# Designing a minibinder against a Vibrionales GNAT family N-acetyltransferase

The target is a GNAT family N-acetyltransferase from Vibrionales.

Target sequence: MMEEYLELDMLTLESISKAAGFPIERDVYLASRAESIEQGLLFEYRRQDKLIGYVTLRDLGGGQWFVPMFVVHPNYRSKAAFLFLFRSIADQLKNNHSTVLVSNVLRLNELSVQFHKHLGFEVTRENHLGYEFTLDLTPEVKDKWSNFLGIQR

Starting binder sequence: MTAKEILERYYENMAKIIKENNSSEEAKEELFFLREIYEEYLSKIEESGSSSKSKLIVYNFAMQIFSIFLN

Predicted complex (target, then binder):
Amino acid sequence: MMEEYLELDMLTLESISKAAGFPIERDVYLASRAESIEQGLLFEYRRQDKLIGYVTLRDLGGGQWFVPMFVVHPNYRSKAAFLFLFRSIADQLKNNHSTVLVSNVLRLNELSVQFHKHLGFEVTRENHLGYEFTLDLTPEVKDKWSNFLGIQR
Amino acid sequence: MTAKEILERYYENMAKIIKENNSSEEAKEELFFLREIYEEYLSKIEESGSSSKSKLIVYNFAMQIFSIFLN
């Protein structure tokens, strides 16, 4: 249900988004989530029907992909939840032409910053608001992701 | 709020952040680019035929602006 995603967004991103100048507008976020679902580019992690987290992807063209949303419930932030969501991303990227993955992370989201570094992303740009994390999807990286994330072919 | 109103609010918020966090010379160039992108997205909203498409256009504006000002 799309309201569930918005509730998780409000729980996790409201104050960060407001500080960045883009306070969460319900209809704007619902429209974005509906588009991601329609495109088959929203992936969720649930435990016993509870939405723990979700991730969305956007195809920028030319093999470049972007992660606009990577959201995990603050009470259930675990290595297992993050790895499950990254497995969903990896499966999608393997099934499509992909050479680069980009994610933008606000400075205030220190957990996400450390998680991106752990997965081998590198900071390629930064400003006062945040970081651009980039991961080149070389065959070596794709092999490491498959082995690390336990991706089945 | 209408999509146009939200777009303008986001534009004004980002313009303020740019002015507060850059020298006046750096701010001048960044504000010019911000204005150009705002006008492009406003035009897209005016051409759209639905409220939900207009709201998606606002979301994409926010995502593009965040990405650009990492440069």

All structures and effects on binding come from a structure prediction model, so they are presumably reasonable guesses rather than measurements.

## Design 1: Lys55Arg/Ala62Phe

Think of Lys55Arg/Ala62Phe as a predicted downgrade to binding. In the starting binder's third helix, Lys55 forms a salt bridge with target Asp27 and touches target Val28, while Ala62 rests against target Phe22. The variant cannot be placed reliably. A phenyl ring may not fit where a methyl group sat, although either substitution could be responsible. The starting binder remains the current lead.

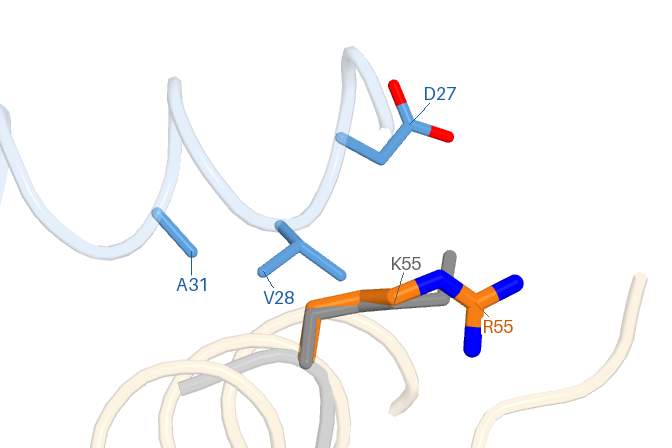
Lys55Arg beside target Asp27, Val28 and Ala31, with the old side chain gray, the new one orange and target residues blue. The close-ups each come from a single predicted structure, whose polar contacts are dashed; the discussion ignores those that don't recur across predictions.

## Design 2: Tyr10Phe/Leu56Ile/Leu70Ile

Tyr10Phe/Leu56Ile/Leu70Ile greatly weakens predicted binding and is discarded. Binder Tyr10 hydrogen-bonds to the backbone of target Pro23, using a hydroxyl that phenylalanine lacks. Binder Leu56 meets target Ala31, Ser32 and Glu35, and binder Leu70 lies on the target's strands around Arg125 and Glu132. Isoleucine's different branching could disturb either fit, but no dependable complex emerges to show this.

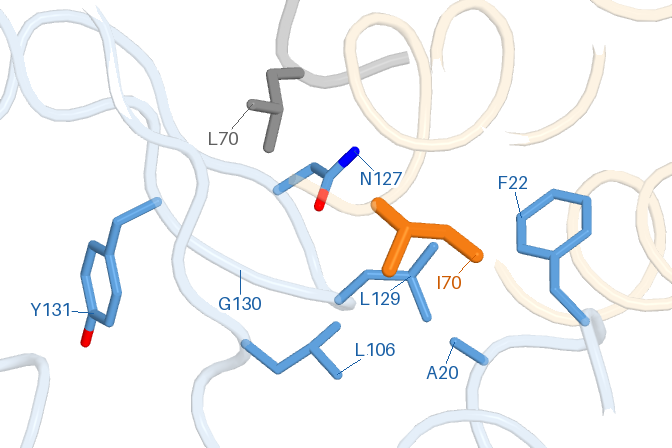
Leu70Ile, laid onto the earlier pose, near target Phe22, Asn127 and Leu129.

## Design 3: Val58Ile/Phe66Met/Leu70Phe

Carrying Val58Ile/Phe66Met/Leu70Phe, the binder is predicted to bind less well than the current lead, which is retained. Binder Val58 touches target Val28, and binder Phe66 contacts target Asn104, Leu106 and Leu129. The substitutions remove that ring and enlarge binder positions 58 and 70, leaving the docking uncertain. All three preserve hydrophobicity, which suggests that shape also matters.

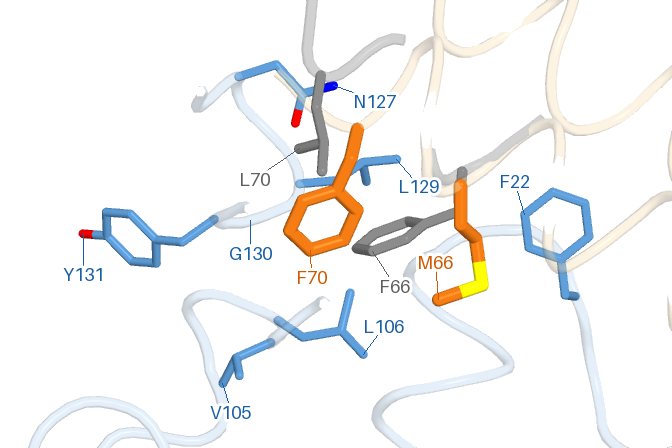
Leu70Phe and Phe66Met, laid onto the earlier pose, near target Phe22, Leu106 and Leu129.

## Design 4: Arg9Met/Ser52Arg

Think of Arg9Met/Ser52Arg as an expected upgrade to binding. In the binder's first helix, position 9 trades a salt bridge with target Glu25 for packing against target Pro23 and Glu25. Binder Ser52 only grazes target Ala31, whereas arginine lies along target Ala31 and Ala34 and pairs with Glu38.

Broader packing may explain the gain, though neither substitution can be credited alone. Elsewhere, contact with target His128 is lost, and binder Phe66 exchanges target Leu106 for Ala20. This design becomes the current lead.

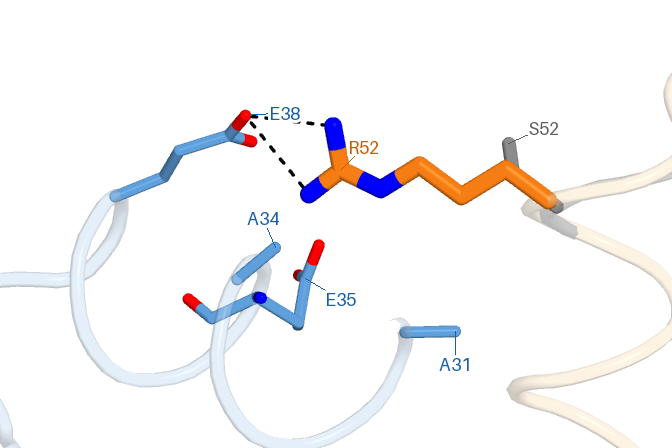
Ser52Arg beside target Ala31, Ala34, Glu35 and Glu38.

## Design 5: Tyr10Gln/Leu70Tyr

Tyr10Gln/Leu70Tyr sharply weakens modelled binding and is dropped. Glutamine removes the ring that binder Tyr10 sets against target Phe22 and Pro23. At binder position 70, tyrosine adds bulk and a hydroxyl beside target Asn127, Tyr131 and Glu132. With no trustworthy arrangement of the chains, lost packing and crowding both remain possible causes.

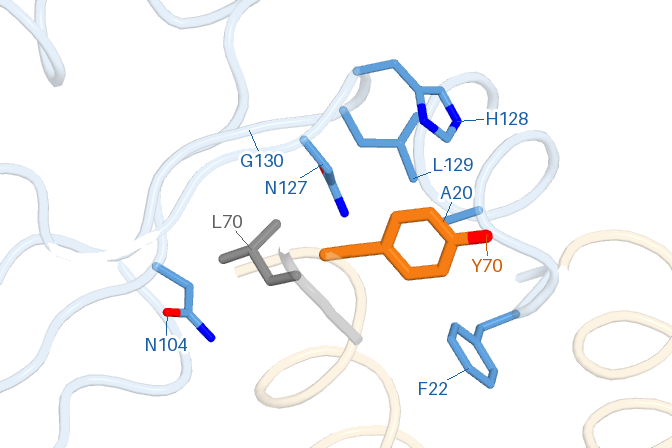
Leu70Tyr, laid onto the earlier pose, near target Asn104, Asn127 and Leu129.

## Design 6: Arg52Tyr

Carrying Arg52Tyr, the binder is essentially unchanged from the current lead in predicted binding. Tyrosine keeps the contact with target Ala31, loses those with Ala34 and Glu38, and hydrogen-bonds to the side chain and backbone of target Glu35. The salt bridge thus appears replaceable. The current lead keeps Arg52.

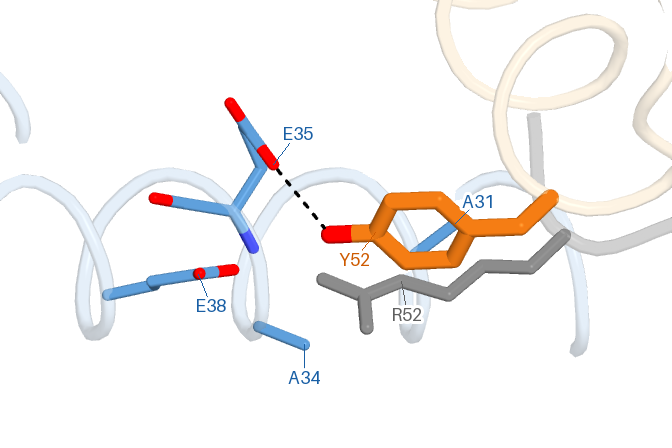
Arg52Tyr beside target Ala31, Ala34, Glu35 and Glu38.

## Design 7: Arg52Met

Think of Arg52Met as neutral for computed binding. Methionine retains only the packing against target Ala31, with no polar bond to replace the bridge to target Glu38. Since arginine, tyrosine and methionine fare alike, polar bonds here probably add little. Binder Arg52 again stays.

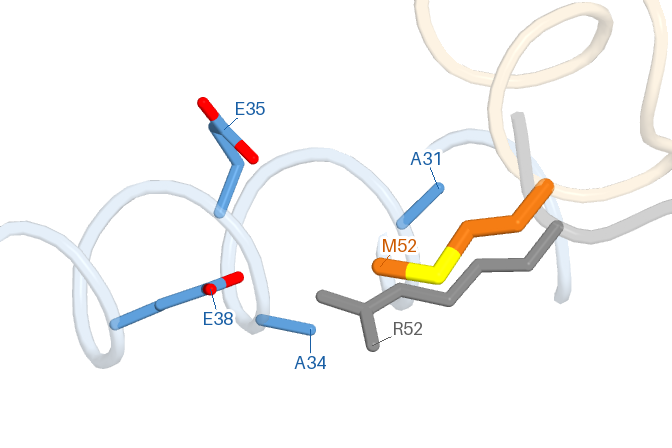
Arg52Met beside target Ala31, Ala34, Glu35 and Glu38.

## Design 8: Asn13Tyr/Ile17Leu

Asn13Tyr/Ile17Leu is predicted to weaken binding severely and is not kept. Binder Asn13 hydrogen-bonds to the backbone of target Gly21, and binder Ile17 touches target Ala20. A long aromatic side chain is unlikely to reproduce the small amide's bond, but the variant's placement is unresolved, and this design alone cannot separate the substitutions.

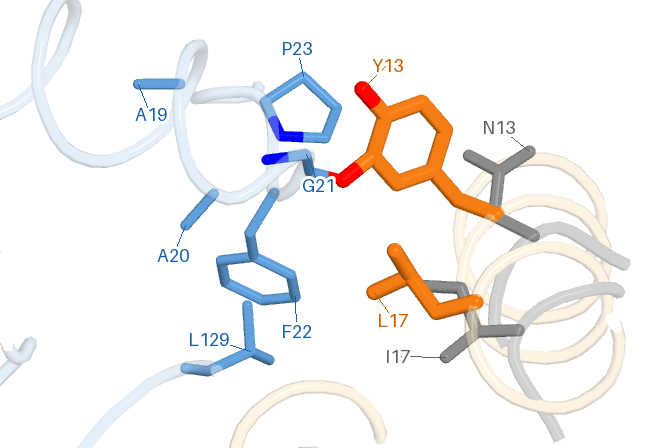
Asn13Tyr and Ile17Leu near target Ala20, Gly21 and Phe22.

## Design 9: Val58Ile/Phe66Leu

Carrying Val58Ile/Phe66Leu, the binder falls far below the current lead in expected binding, and the pair is discarded. In the lead, binder Phe66 sits among target Ala20, Phe22 and Leu129. Leucine may underfill that space, or isoleucine may crowd target Val28. No reliable complex distinguishes these possibilities, and design 3 also changes both positions together.

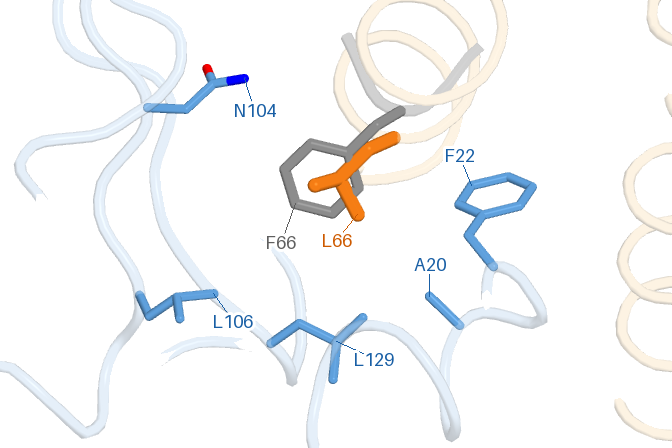
Phe66Leu near target Ala20, Phe22, Asn104 and Leu129.

## Design 10: Ile6Ala/Asn13Gly

Think of Ile6Ala/Asn13Gly as a large downgrade to predicted binding. Alanine removes most of the side chain that binder Ile6 lays against target Glu25 and Val28. Glycine deletes the amide facing target Gly21 and tends to destabilize helices. Either could loosen the first helix's hold, though the new contacts are too uncertain to read. The current lead stands.

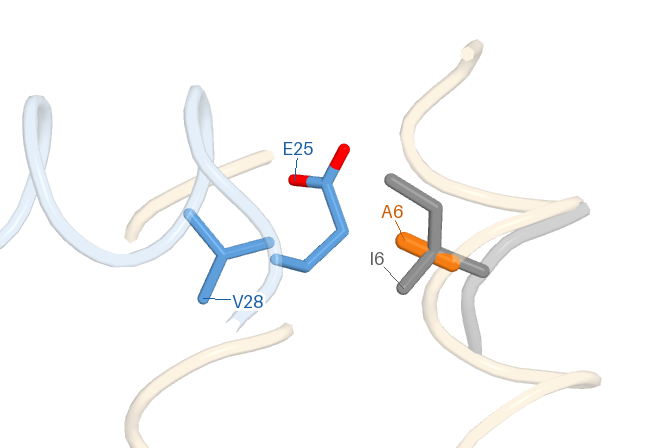
Ile6Ala beside target Glu25 and Val28.

## Design 11: Lys55Tyr

Lys55Tyr improves predicted binding. Tyrosine gives up the salt bridge with target Asp27 but still lies against target Asp27 and Val28. A broad ring plausibly covers this helical surface better than flexible lysine, and exposed salt bridges often contribute little because water competes for both charges. Binder Leu70 also gains contact with target Arg125, while binder Phe66 leaves target Ala20. Tyr55 joins the current lead.

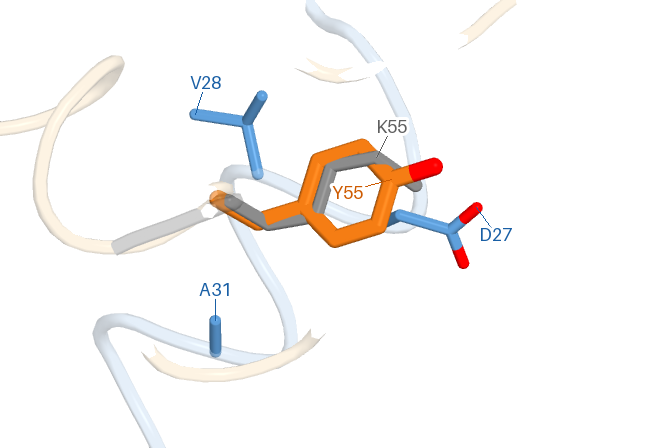
Lys55Tyr beside target Asp27, Val28 and Ala31.

## Design 12: Glu30Lys/Asn60Leu/Met63Glu

Carrying Glu30Lys/Asn60Leu/Met63Glu, the binder improves on the current lead in modelled binding. Binder Met63 has no consistent partner, whereas glutamate forms a salt bridge with target Arg58 and rests against the target's own Phe66. Binder Asn60 hydrogen-bonds to that same arginine, which leucine merely brushes. Binder position 30, in the second helix, makes no lasting contact in either form.

Giving target Arg58 a charged partner is a plausible source of the gain, but it is not tested alone. All three substitutions are carried forward.

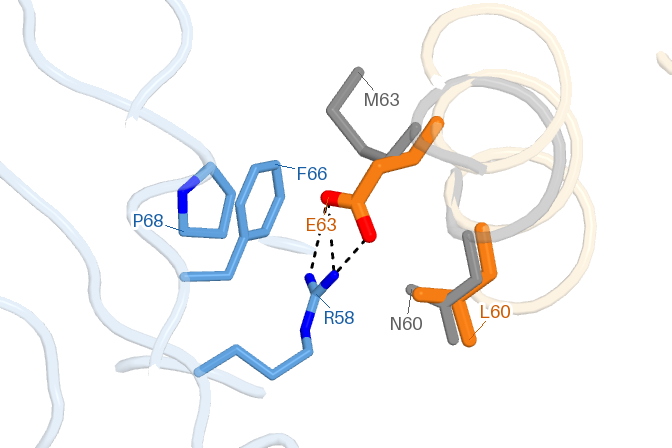
Met63Glu and Asn60Leu near target Arg58, Phe66 and Pro68.

## Design 13: Ala3Pro/Ile17Leu/Phe69Met

Think of Ala3Pro/Ile17Leu/Phe69Met as neutral for expected binding. Binder position 3 stays out of the interface. Binder Ile17 now only skims target Ala19 to Gly21, and leucine settles against Ala20. At binder position 69, a faint contact with target Asn127 becomes a backbone hydrogen bond. These additions bring no evident net benefit, and none of the substitutions is kept.

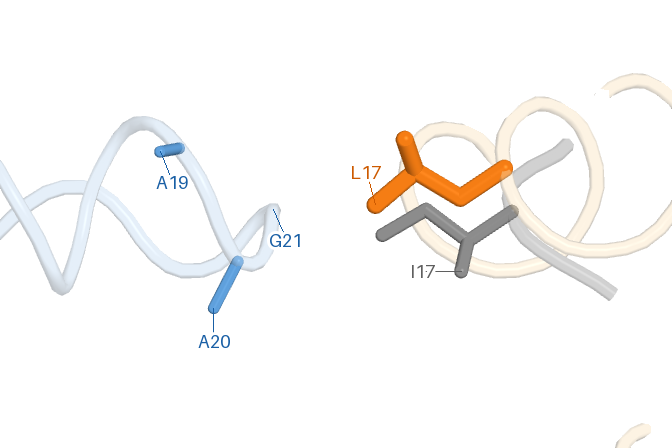
Ile17Leu beside target Ala19, Ala20 and Gly21.

## Design 14: Met1Lys

Met1Lys has no appreciable effect on predicted binding. Methionine hardly reaches target Glu25, while lysine forms a salt bridge with it, perhaps worth little at a mobile chain end. Binder Leu70 also exchanges target Arg125 for Gly130. The current lead keeps Met1.

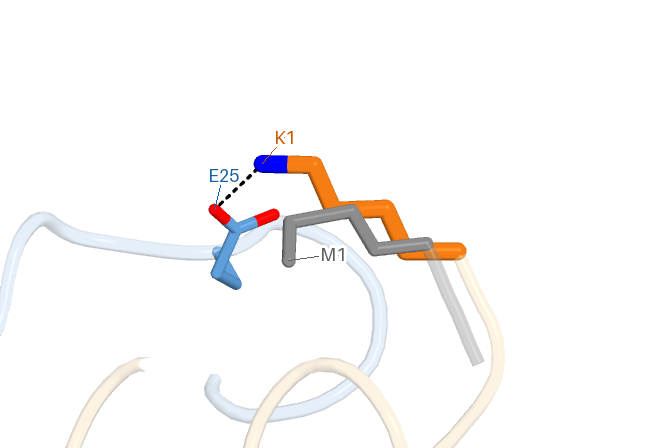
Met1Lys beside target Glu25.

## Design 15: Ile17Leu

Carrying Ile17Leu alone, the binder roughly matches the current lead in computed binding, so Ile17 stays. Leucine again firms up the contact with target Ala20. Binder Phe66 gains target Phe22, and binder Leu70 trades target Arg125 for a backbone hydrogen bond to target Asn127. This tolerance points to Asn13Tyr as the likely problem in design 8, although the lead has since changed.

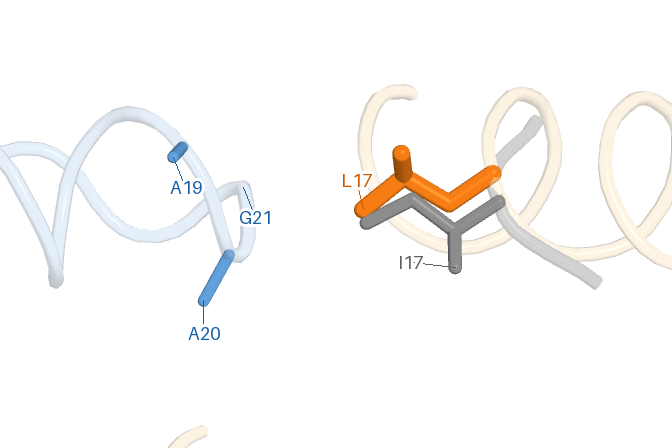
Ile17Leu near target Ala19, Ala20 and Gly21.

## Design 16: Met1Lys/Ile17Leu/Glu47Lys

Think of Met1Lys/Ile17Leu/Glu47Lys as neutral for predicted binding. The bridge from binder Lys1 to target Glu25 and the contact of binder Leu17 with target Ala20 both recur, and binder Tyr10 now touches target Glu25. Binder position 47 has no stable target partner with either charge, which may be why the reversal is tolerated. The current lead is unchanged.

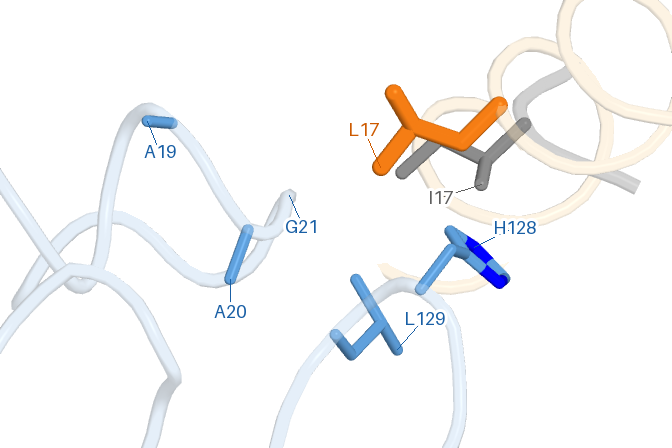
Ile17Leu near target Ala20, Gly21, His128 and Leu129.

## Design 17: Tyr55Ile/Ile65Leu/Leu70Met

Tyr55Ile/Ile65Leu/Leu70Met greatly weakens expected binding and is rejected. Binder position 55 loses its ring and exchanges target Asp27 for Ala31, keeping Val28. Binder position 65 still meets target Phe22. Binder position 70 leaves target Arg125, Glu126 and Glu132 for Ala20, Asn127 and Leu129. Design 11 suggests that losing tyrosine is costly, but the other substitutions may contribute.

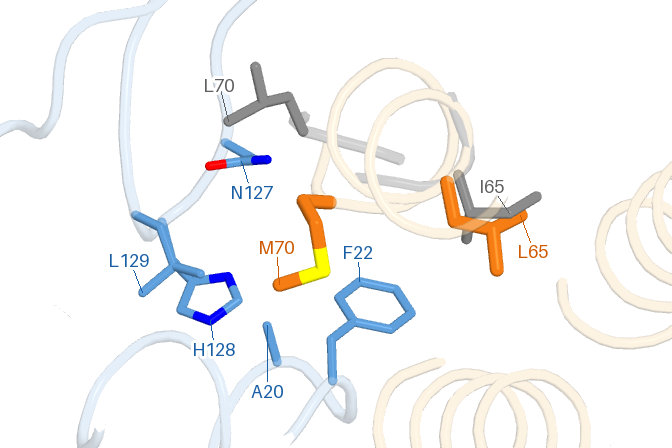
Leu70Met and Ile65Leu, with the old binder laid onto the new pose, near target Ala20, Phe22, Asn127 and Leu129.

## Design 18: Glu47Lys/Ala62Leu

Carrying Glu47Lys/Ala62Leu, the binder is severely impaired in predicted binding relative to the current lead. Binder Ala62 fits against target Phe22, but leucine finds no steady partner and the binder shifts. Binder Tyr10, Leu56 and Glu63 lose their packing against target Pro23, Ser32 and Phe66, respectively.

Because Glu47Lys is tolerated in design 16, excess bulk at binder position 62 is the likelier cause, consistent with Ala62Phe in design 1. Neither substitution is kept.

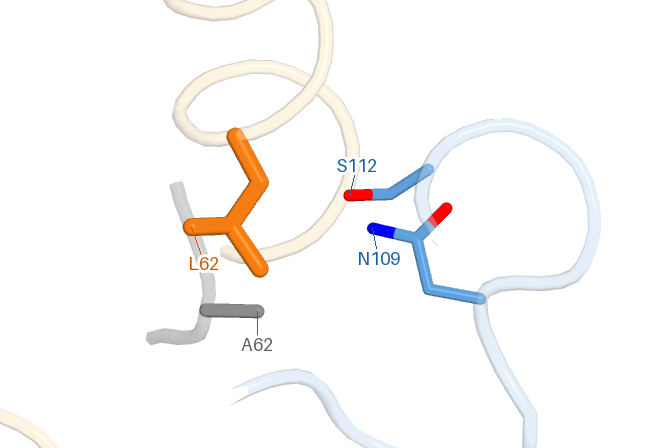
Ala62Leu, with the old binder laid onto the new pose, near target Asn109 and Ser112.

## What this target wants from a binder

The best overall is design 12, which carries Arg9Met/Glu30Lys/Ser52Arg/Lys55Tyr/Asn60Leu/Met63Glu. Its interface is confidently modelled, and its predicted binding is far better than the starting binder's.

Final binder sequence: MTAKEILEMYYENMAKIIKENNSSEEAKEKLFFLREIYEEYLSKIEESGSSRKSYLIVYLFAEQIFSIFLN

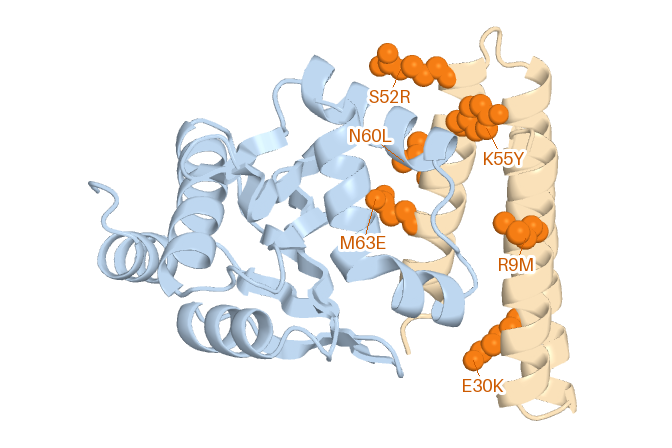
The final complex, with the target pale blue, the binder pale orange and side chains that differ from the start as orange spheres.

The predictions favor a binder whose first and third helices close around target Phe22. Binder Tyr10 and Asn13 hydrogen-bond to the backbone on either side of it, while binder Met14, Ile65 and a small Ala62 supply nonpolar packing. Binder Ile6 and Met9 extend the contact toward target Glu25.

Along the target helix from Asp27 to Glu38, the favored binder has tyrosine at 55, the only substitution to improve predicted binding alone, supported by Leu56, Val58 and Tyr59. Binder position 52 accepts arginine, tyrosine or methionine. Farther along, binder Glu63, introduced together with Leu60 and Lys30, complements target Arg58. Binder Phe66 covers target Asn104 and Leu129, and binder Ser67, Leu70 and Asn71 gather around target Arg125.

The predictions argue against enlarging binder Ala62 or replacing Asn13. Every design that alters binder Ile6, Tyr10, Leu56, Val58, Ile65, Phe66 or Leu70 also fares worse, even with conservative replacements, though always in combinations that obscure the individual cause. Extra salt bridges at the rim bring little expected benefit, so the favored course is to preserve the close fit around target Phe22 and extend the packing beside it.